Engineer: The target is a bacterial DUF5615 domain-containing protein, possibly just one domain of it: MTPPKLYLDEDVDPLLAKVLRDRGYDVIAIHEIGQKSLRDREQLEFAINHGRAFLTHNVKHFVQLAQEYVTFQRPHFGIIVSNHLVFKELLRRTLRLLHQQSAENLRNQLIWLHNYK

The starting design is a 74-residue minibinder: SFEELAEALAKKLFQPKTRKIFEKYFEKNKGKAEKEFEKKSSASEKMEVVPKFIKKFLNKMADNAEEIFAEEDQ

The predicted pose of the binder on its target:
Amino acid sequence: MTPPKLYLDEDVDPLLAKVLRDRGYDVIAIHEIGQKSLRDREQLEFAINHGRAFLTHNVKHFVQLAQEYVTFQRPHFGIIVSNHLVFKELLRRTLRLLHQQSAENLRNQLIWLHNYK
Amino acid sequence: SFEELAEALAKKLFQPKTRKIFEKYFEKNKGKAEKEFEKKSSASEKMEVVPKFIKKFLNKMADNAEEIFAEEDQ
């Protein structure tokens, strides 16, 4: 089972990427690579081009993009949405997701971190 | 049919727990959308109704996710 690789949107605490990497997961935050000026679609496409699931707190915009992508059969590696959470809970839910799901399981899916509380 | 198309998209888009939430929403809210679907004369127009219905569901989820998922856990 191949673990998902993650790309964290700019609204996600970049400490999450550091802590997850310390746990052996492959995670990159937008804060770390200077991509802050990209629009929502361009951020998702960057994640896709790097084979990464995309984690964001911008729920409304990215649920719409997820629907667009399934409607037009555009592939992605997973779109993970969550409201803002205190860091400890964000970390706990993200670890549960990474433990329970393979990269293949996340392909083309819209995932709610609420499912991993 | 409207139901078949909606469930096909939901299967592609949602993990099982979220799909169960969608199915409950579908049963409560399908009536108006089914009528709109049946009124359309072309396949292209009919296919517009299904994404519109799912968009309404996703907007509700985006606005109320904590409450909705808590209710499912009950």

Where do they meet?

Analyst: The binder's third helix lies against the target's helical stretch from Val59 to Thr71 and reaches His114, Asn115 and Lys117 near the target's C-terminus. Its first helix and the following loop meet the target strand from Gln109 to Trp112. All structures and binding changes here come from a model that scores predicted interfaces, and none is measured. The best design so far is the template for each variant.

Engineer: Binder Asp63, in the third helix, forms a salt bridge with target Lys60. What happens with aspartate 63 to tryptophan?

Analyst: The variant scores below the template. Tryptophan finds no stable contact with the target, so the likely cost is a charge pair lost with nothing to replace it.

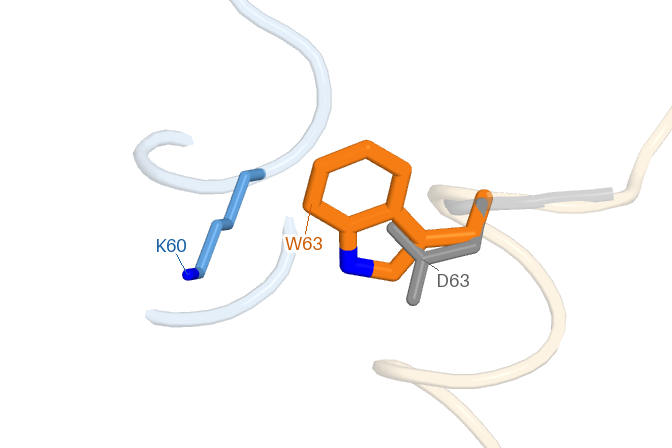
Aspartate 63 to tryptophan near target Lys60, with the old side chain gray, the new one orange and target residues blue. In every panel, a dashed line is a polar contact in that particular model; the description keeps to bonds found in a majority of the models.

Engineer: In the same helix, Leu58 rests against target Val63 and Gln67. What about leucine 58 to tyrosine?

Analyst: It is far less likely to bind, by the model, which cannot place the binder with confidence. That leaves no reliable contacts to read, but a large ring with a polar tip may not fit the space leucine fills.

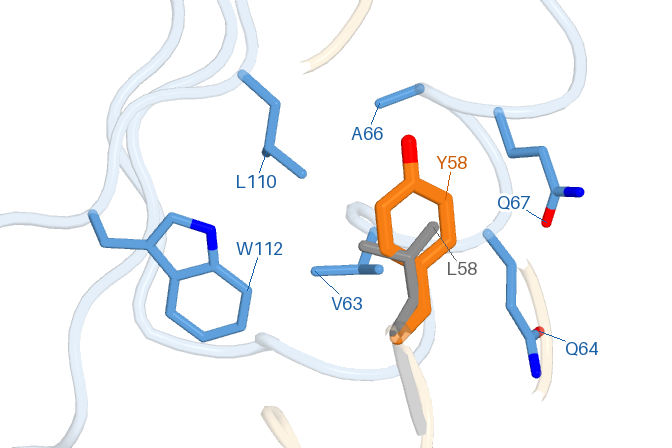
Leucine 58 to tyrosine amid target Val63, Gln67, Leu110 and Trp112.

Engineer: Further along, Glu66 forms salt bridges with target Arg93 and Lys117, and both touches and hydrogen-bonds to His114. How does glutamate 66 to methionine fare?

Analyst: It is predicted to bind more weakly. Methionine only grazes target Asn83 and His114. It has similar reach but no charge, and this basic patch seems to call for a carboxylate.

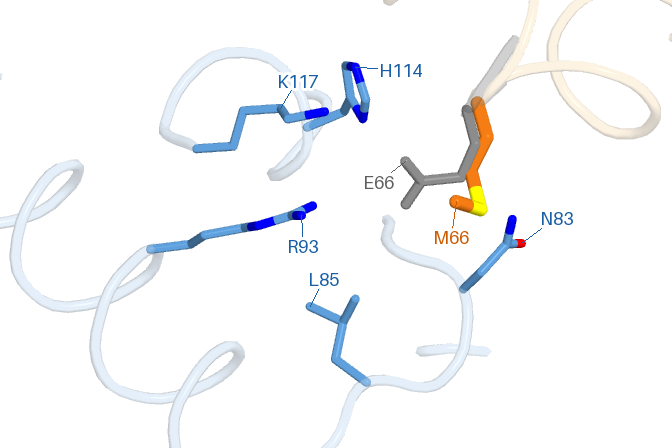
Glutamate 66 to methionine near target Asn83, Arg93, His114 and Lys117.

Engineer: Ala62, also in the third helix, sits against target Lys60. What does alanine 62 to leucine do?

Analyst: The result is inferior by the score. Leucine touches more of the target, at Val59, Lys60 and Val63, but contacts shift elsewhere. Binder Lys11, Ile68 and Phe69 gain contacts with target Gln109, His114 and Asn83 respectively, while binder Lys12 loses Val70 and Glu66 loses its hold on His114. The added bulk probably nudges the binder out of its seat.

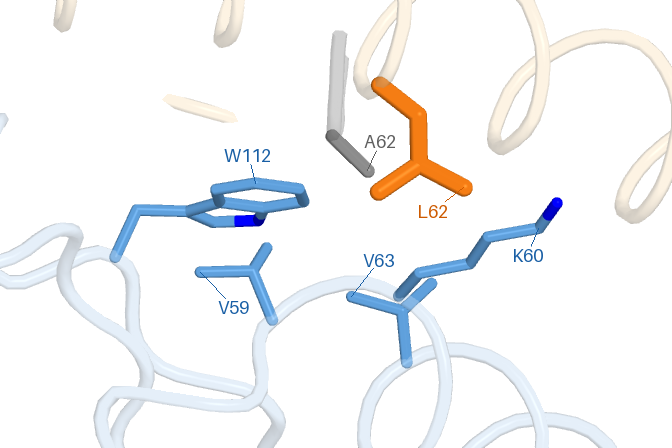
Alanine 62 to leucine beside target Val59, Lys60, Val63 and Trp112.

Engineer: Late in that helix, Phe69 lies against target Trp112, His114 and Asn115. And phenylalanine 69 to leucine?

Analyst: That scores below the template. Leucine keeps Trp112 and His114 but no longer reaches Asn115. A broad aromatic ring presumably covers this surface better than a smaller, branched side chain.

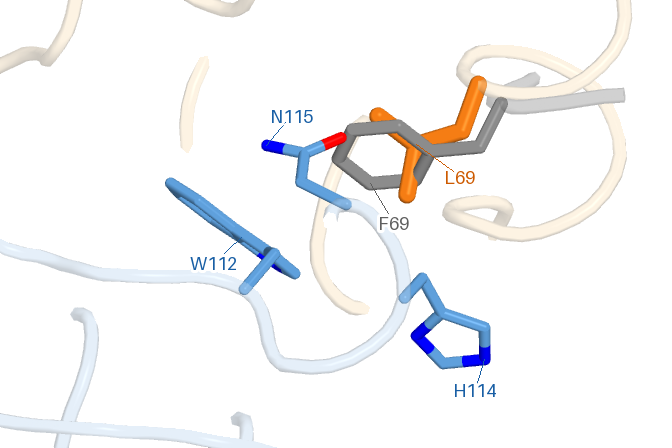
Phenylalanine 69 to leucine with target Trp112, His114 and Asn115.

Engineer: Earlier in the helix, the backbone of Pro51 hydrogen-bonds to target Gln67. What comes of proline 51 to phenylalanine?

Analyst: The score is about level, so proline stays. The backbone bond persists and the ring leans on target Thr71, but that extra contact brings no evident benefit.

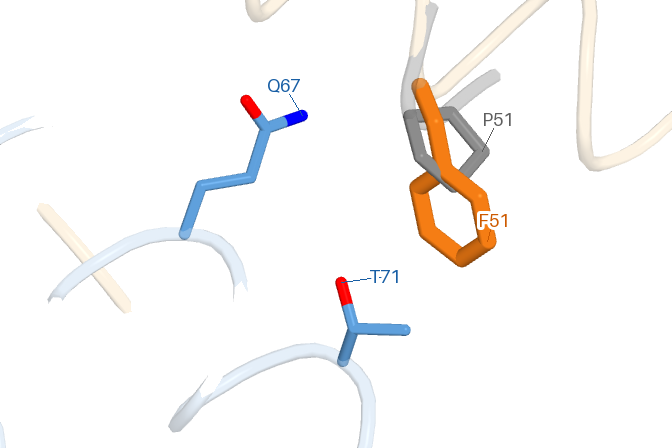
Proline 51 to phenylalanine near target Gln67 and Thr71.

Engineer: One turn on, Ile54 presses against target Gln67. How about isoleucine 54 to glutamine?

Analyst: This variant is predicted to bind much more weakly. Glutamine hydrogen-bonds to Gln67, and binder Asp73 gains a salt bridge with target Lys117. However, binder Leu9 loses target Val70, and Glu66 no longer rests against His114. The new polar bonds apparently cannot replace isoleucine's nonpolar packing, which may also help hold the binder's helices in position.

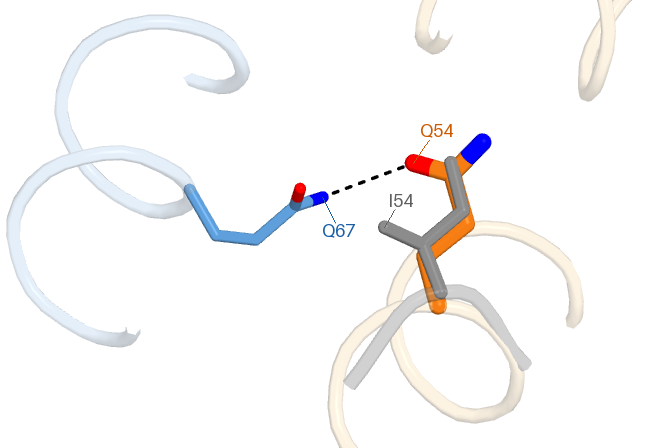
Isoleucine 54 to glutamine beside target Gln67.

Engineer: Back at Ala62, which touches target Lys60, what about alanine 62 to aspartate?

Analyst: It scores far below the template, and no trustworthy binding arrangement emerges. Pairing with the lysine might seem plausible, but the charge would probably be partly buried beside target Val59 and Val63, where shedding its water is costly. Aspartate also favors a helix less than alanine does.

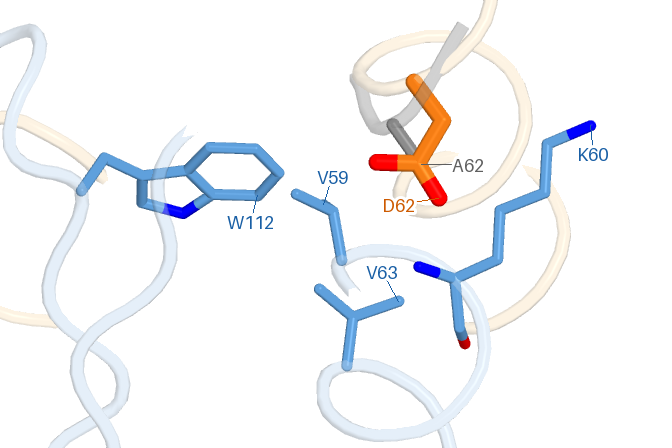
Alanine 62 to aspartate, laid onto the template's pose, with target Val59, Lys60, Val63 and Trp112.

Engineer: Take Phe69 again, against target Trp112, His114 and Asn115. What does phenylalanine 69 to glutamine give?

Analyst: A design far inferior by the score. Glutamine retains only His114, and binder Glu66 loses its hydrogen bond to that histidine. Phenylalanine, leucine and glutamine fall in that order, suggesting that both nonpolar character and ring size matter here.

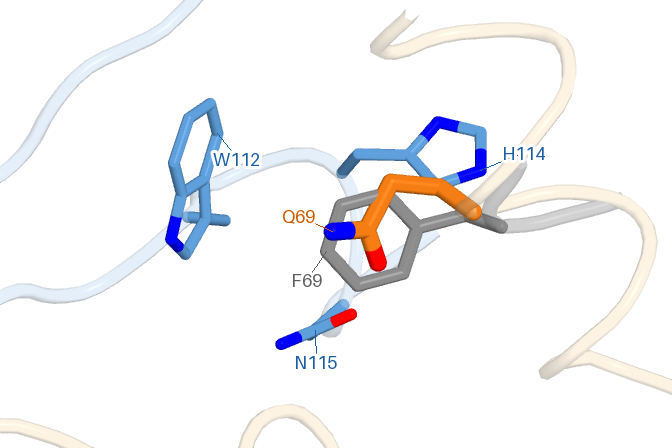
Phenylalanine 69 to glutamine with target Trp112, His114 and Asn115.

Engineer: For Leu58, resting on target Val63 and Gln67, how does leucine 58 to histidine compare?

Analyst: By the model, it is less likely to bind. Histidine keeps both neighbors, hydrogen-bonds to Gln67 and reaches target Leu110. Meanwhile binder Leu13 loses its contacts with target Ala66 and Leu110, including a backbone hydrogen bond. Together with tyrosine, this suggests that polar rings fit poorly here, with histidine perhaps displacing the first helix.

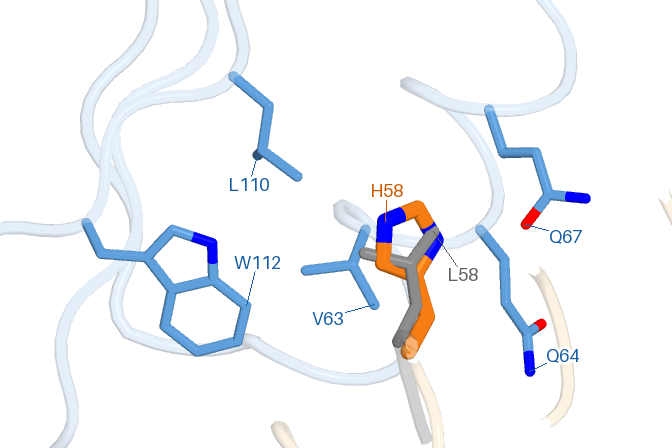
Leucine 58 to histidine amid target Val63, Gln67, Leu110 and Trp112.

Engineer: Lys52 in the third helix only brushes target Gln67. What about lysine 52 to arginine?

Analyst: The score is essentially unchanged, and lysine stays. Arginine makes no lasting target contact, so this looks like an exchange of positive charges outside the main interface.

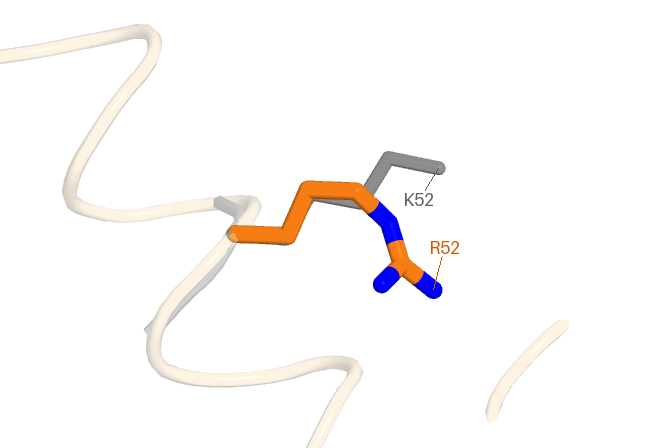
Lysine 52 to arginine, with no target residue close enough to be drawn.

Engineer: Ala70, near the end of that helix, has no consistent target contact. What happens with alanine 70 to asparagine?

Analyst: It scores about the same and is not carried forward. Asparagine hydrogen-bonds to target Lys117, but a bond at the interface's edge probably competes with water and adds little.

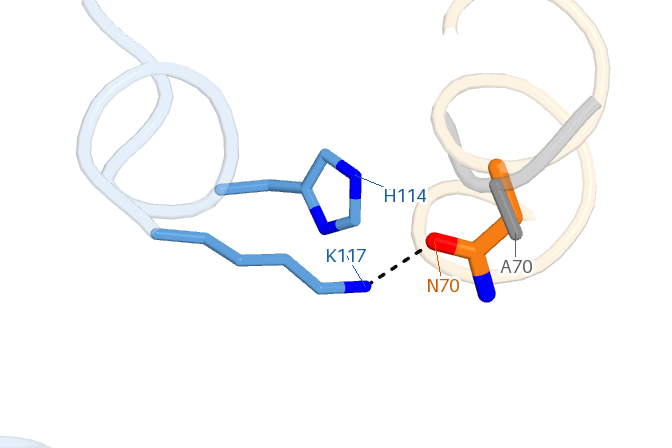
Alanine 70 to asparagine near target His114 and Lys117.

Engineer: With Ala62 set against target Lys60, what does alanine 62 to glycine do?

Analyst: Predicted binding is much weaker. Glycine loses Lys60 and only skims target Val59. Removing the methyl group likely leaves a gap and loosens the helix. Since leucine and aspartate also score lower, the position seems to need something small, nonpolar and helix-forming.

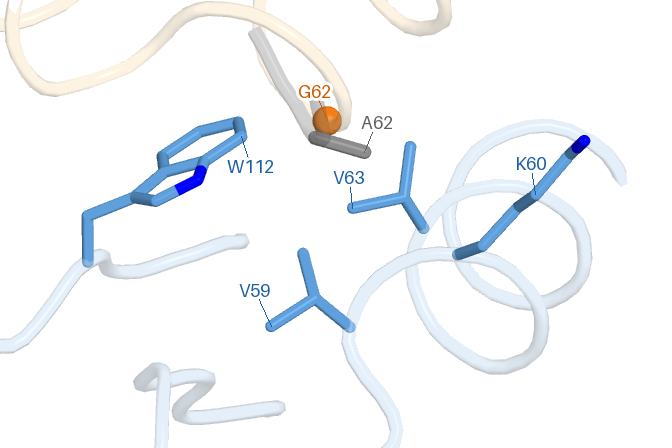
Alanine 62 to glycine beside target Val59, Lys60, Val63 and Trp112.

Engineer: Return to Pro51 and its backbone bond to target Gln67. How does proline 51 to glutamine fare?

Analyst: It scores above the template and takes its place. Glutamine keeps the backbone bond and lies against target Thr71. Phenylalanine does both without benefit, so these contacts alone do not explain the gain. A flexible, polar side chain may better suit these polar neighbors.

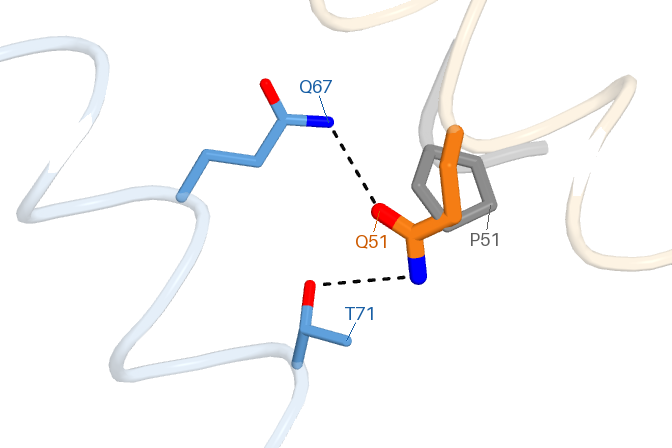
Proline 51 to glutamine near target Gln67 and Thr71.

Engineer: In the first helix, Leu13 touches target Ala66, Val70 and Leu110, and shares a backbone hydrogen bond with Leu110. What about leucine 13 to methionine?

Analyst: The variant is predicted to bind more tightly and becomes the template, carrying Gln51 with it. Methionine keeps all those contacts, and binder Gln15 regains a backbone hydrogen bond to target Gln109 that the starting design has. An unbranched side chain may settle more easily into this nonpolar patch, letting the loop align with the target strand.

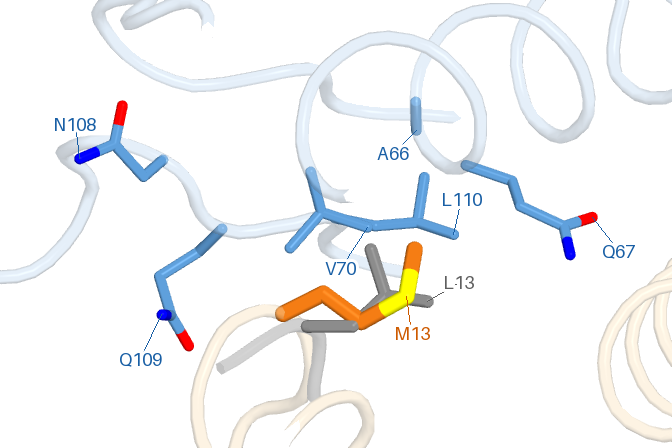
Leucine 13 to methionine amid target Ala66, Val70, Gln109 and Leu110.

Engineer: In this template, Gln51 hydrogen-bonds to target Gln67 and Thr71, rests on Thr71 and keeps its backbone bond to Gln67. What does glutamine 51 to proline do?

Analyst: It is inferior by the score, so glutamine stays. Proline makes only glancing contact with those residues, though binder Lys55 now touches target Gln64. Glutamine thus scores above proline with either residue at position 13, plausibly because its amide can form bonds that the side chains of proline and phenylalanine cannot.

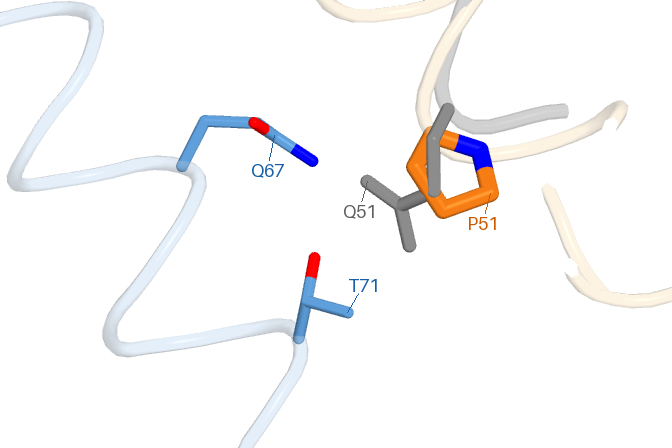
Glutamine 51 to proline near target Gln67 and Thr71.

Engineer: Ala70 still has no regular partner on the target. How about alanine 70 to glutamate?

Analyst: There is no real change in score, and alanine remains. Glutamate forms a salt bridge with target Lys117 but, like asparagine, brings no gain. The site is probably exposed, and binder Glu66 already pairs with that lysine.

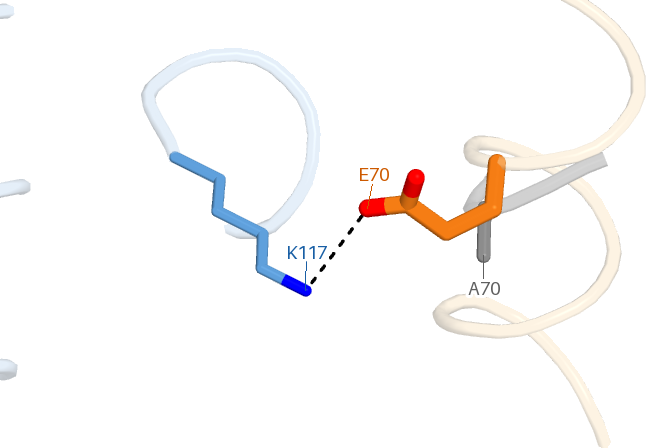
Alanine 70 to glutamate near target Lys117.

Engineer: Lys46, early in the third helix, makes no sustained contact with the target. And lysine 46 to glutamine?

Analyst: It scores on a par with the template, which is kept. Glutamine does not engage the target either, so the charge here seems to matter little.

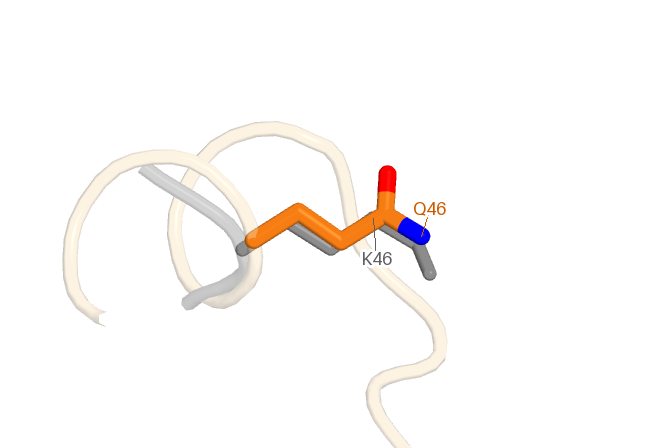
Lysine 46 to glutamine, with no target residue close enough to be drawn.

Engineer: Which design is best overall?

Analyst: The one combining proline 51 to glutamine with leucine 13 to methionine. It scores far above the starting design, and its interface is predicted with confidence. Its sequence is: SFEELAEALAKKMFQPKTRKIFEKYFEKNKGKAEKEFEKKSSASEKMEVVQKFIKKFLNKMADNAEEIFAEEDQ

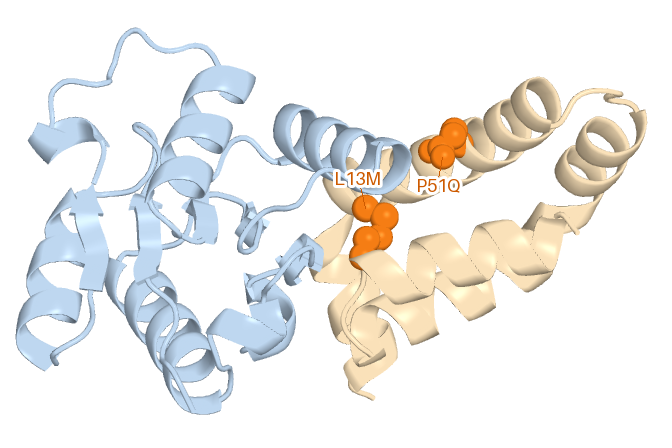
The whole final complex, with the target pale blue, the binder pale orange and the side chains that differ from the start as orange spheres.

Engineer: So what does this target want from a binder?

Analyst: The predictions favor a closely fitted nonpolar face. On the binder, that means isoleucine at 54 and leucine at 58 against the target helix bearing Val63 and Gln67, a small alanine at 62, and an aromatic ring at 69 against target Trp112, His114 and Asn115. Flexible methionine suits position 13, between target Val70 and Leu110, where the backbone bonds to the target strand.

Around that face, they favor acidic side chains at 63, for target Lys60, and at 66, for target Arg93, His114 and Lys117. Glutamine at 51 suits the polar target residues Gln67 and Thr71. Binder positions 46, 52 and 70 are indifferent to the substitutions tried.

The predictions argue against removing those acidic groups, putting polar side chains at 54, 58 or 69, and making 62 larger, smaller or charged. A new contact is no guarantee of a better score, especially when it lies at the edge or disturbs the fit elsewhere.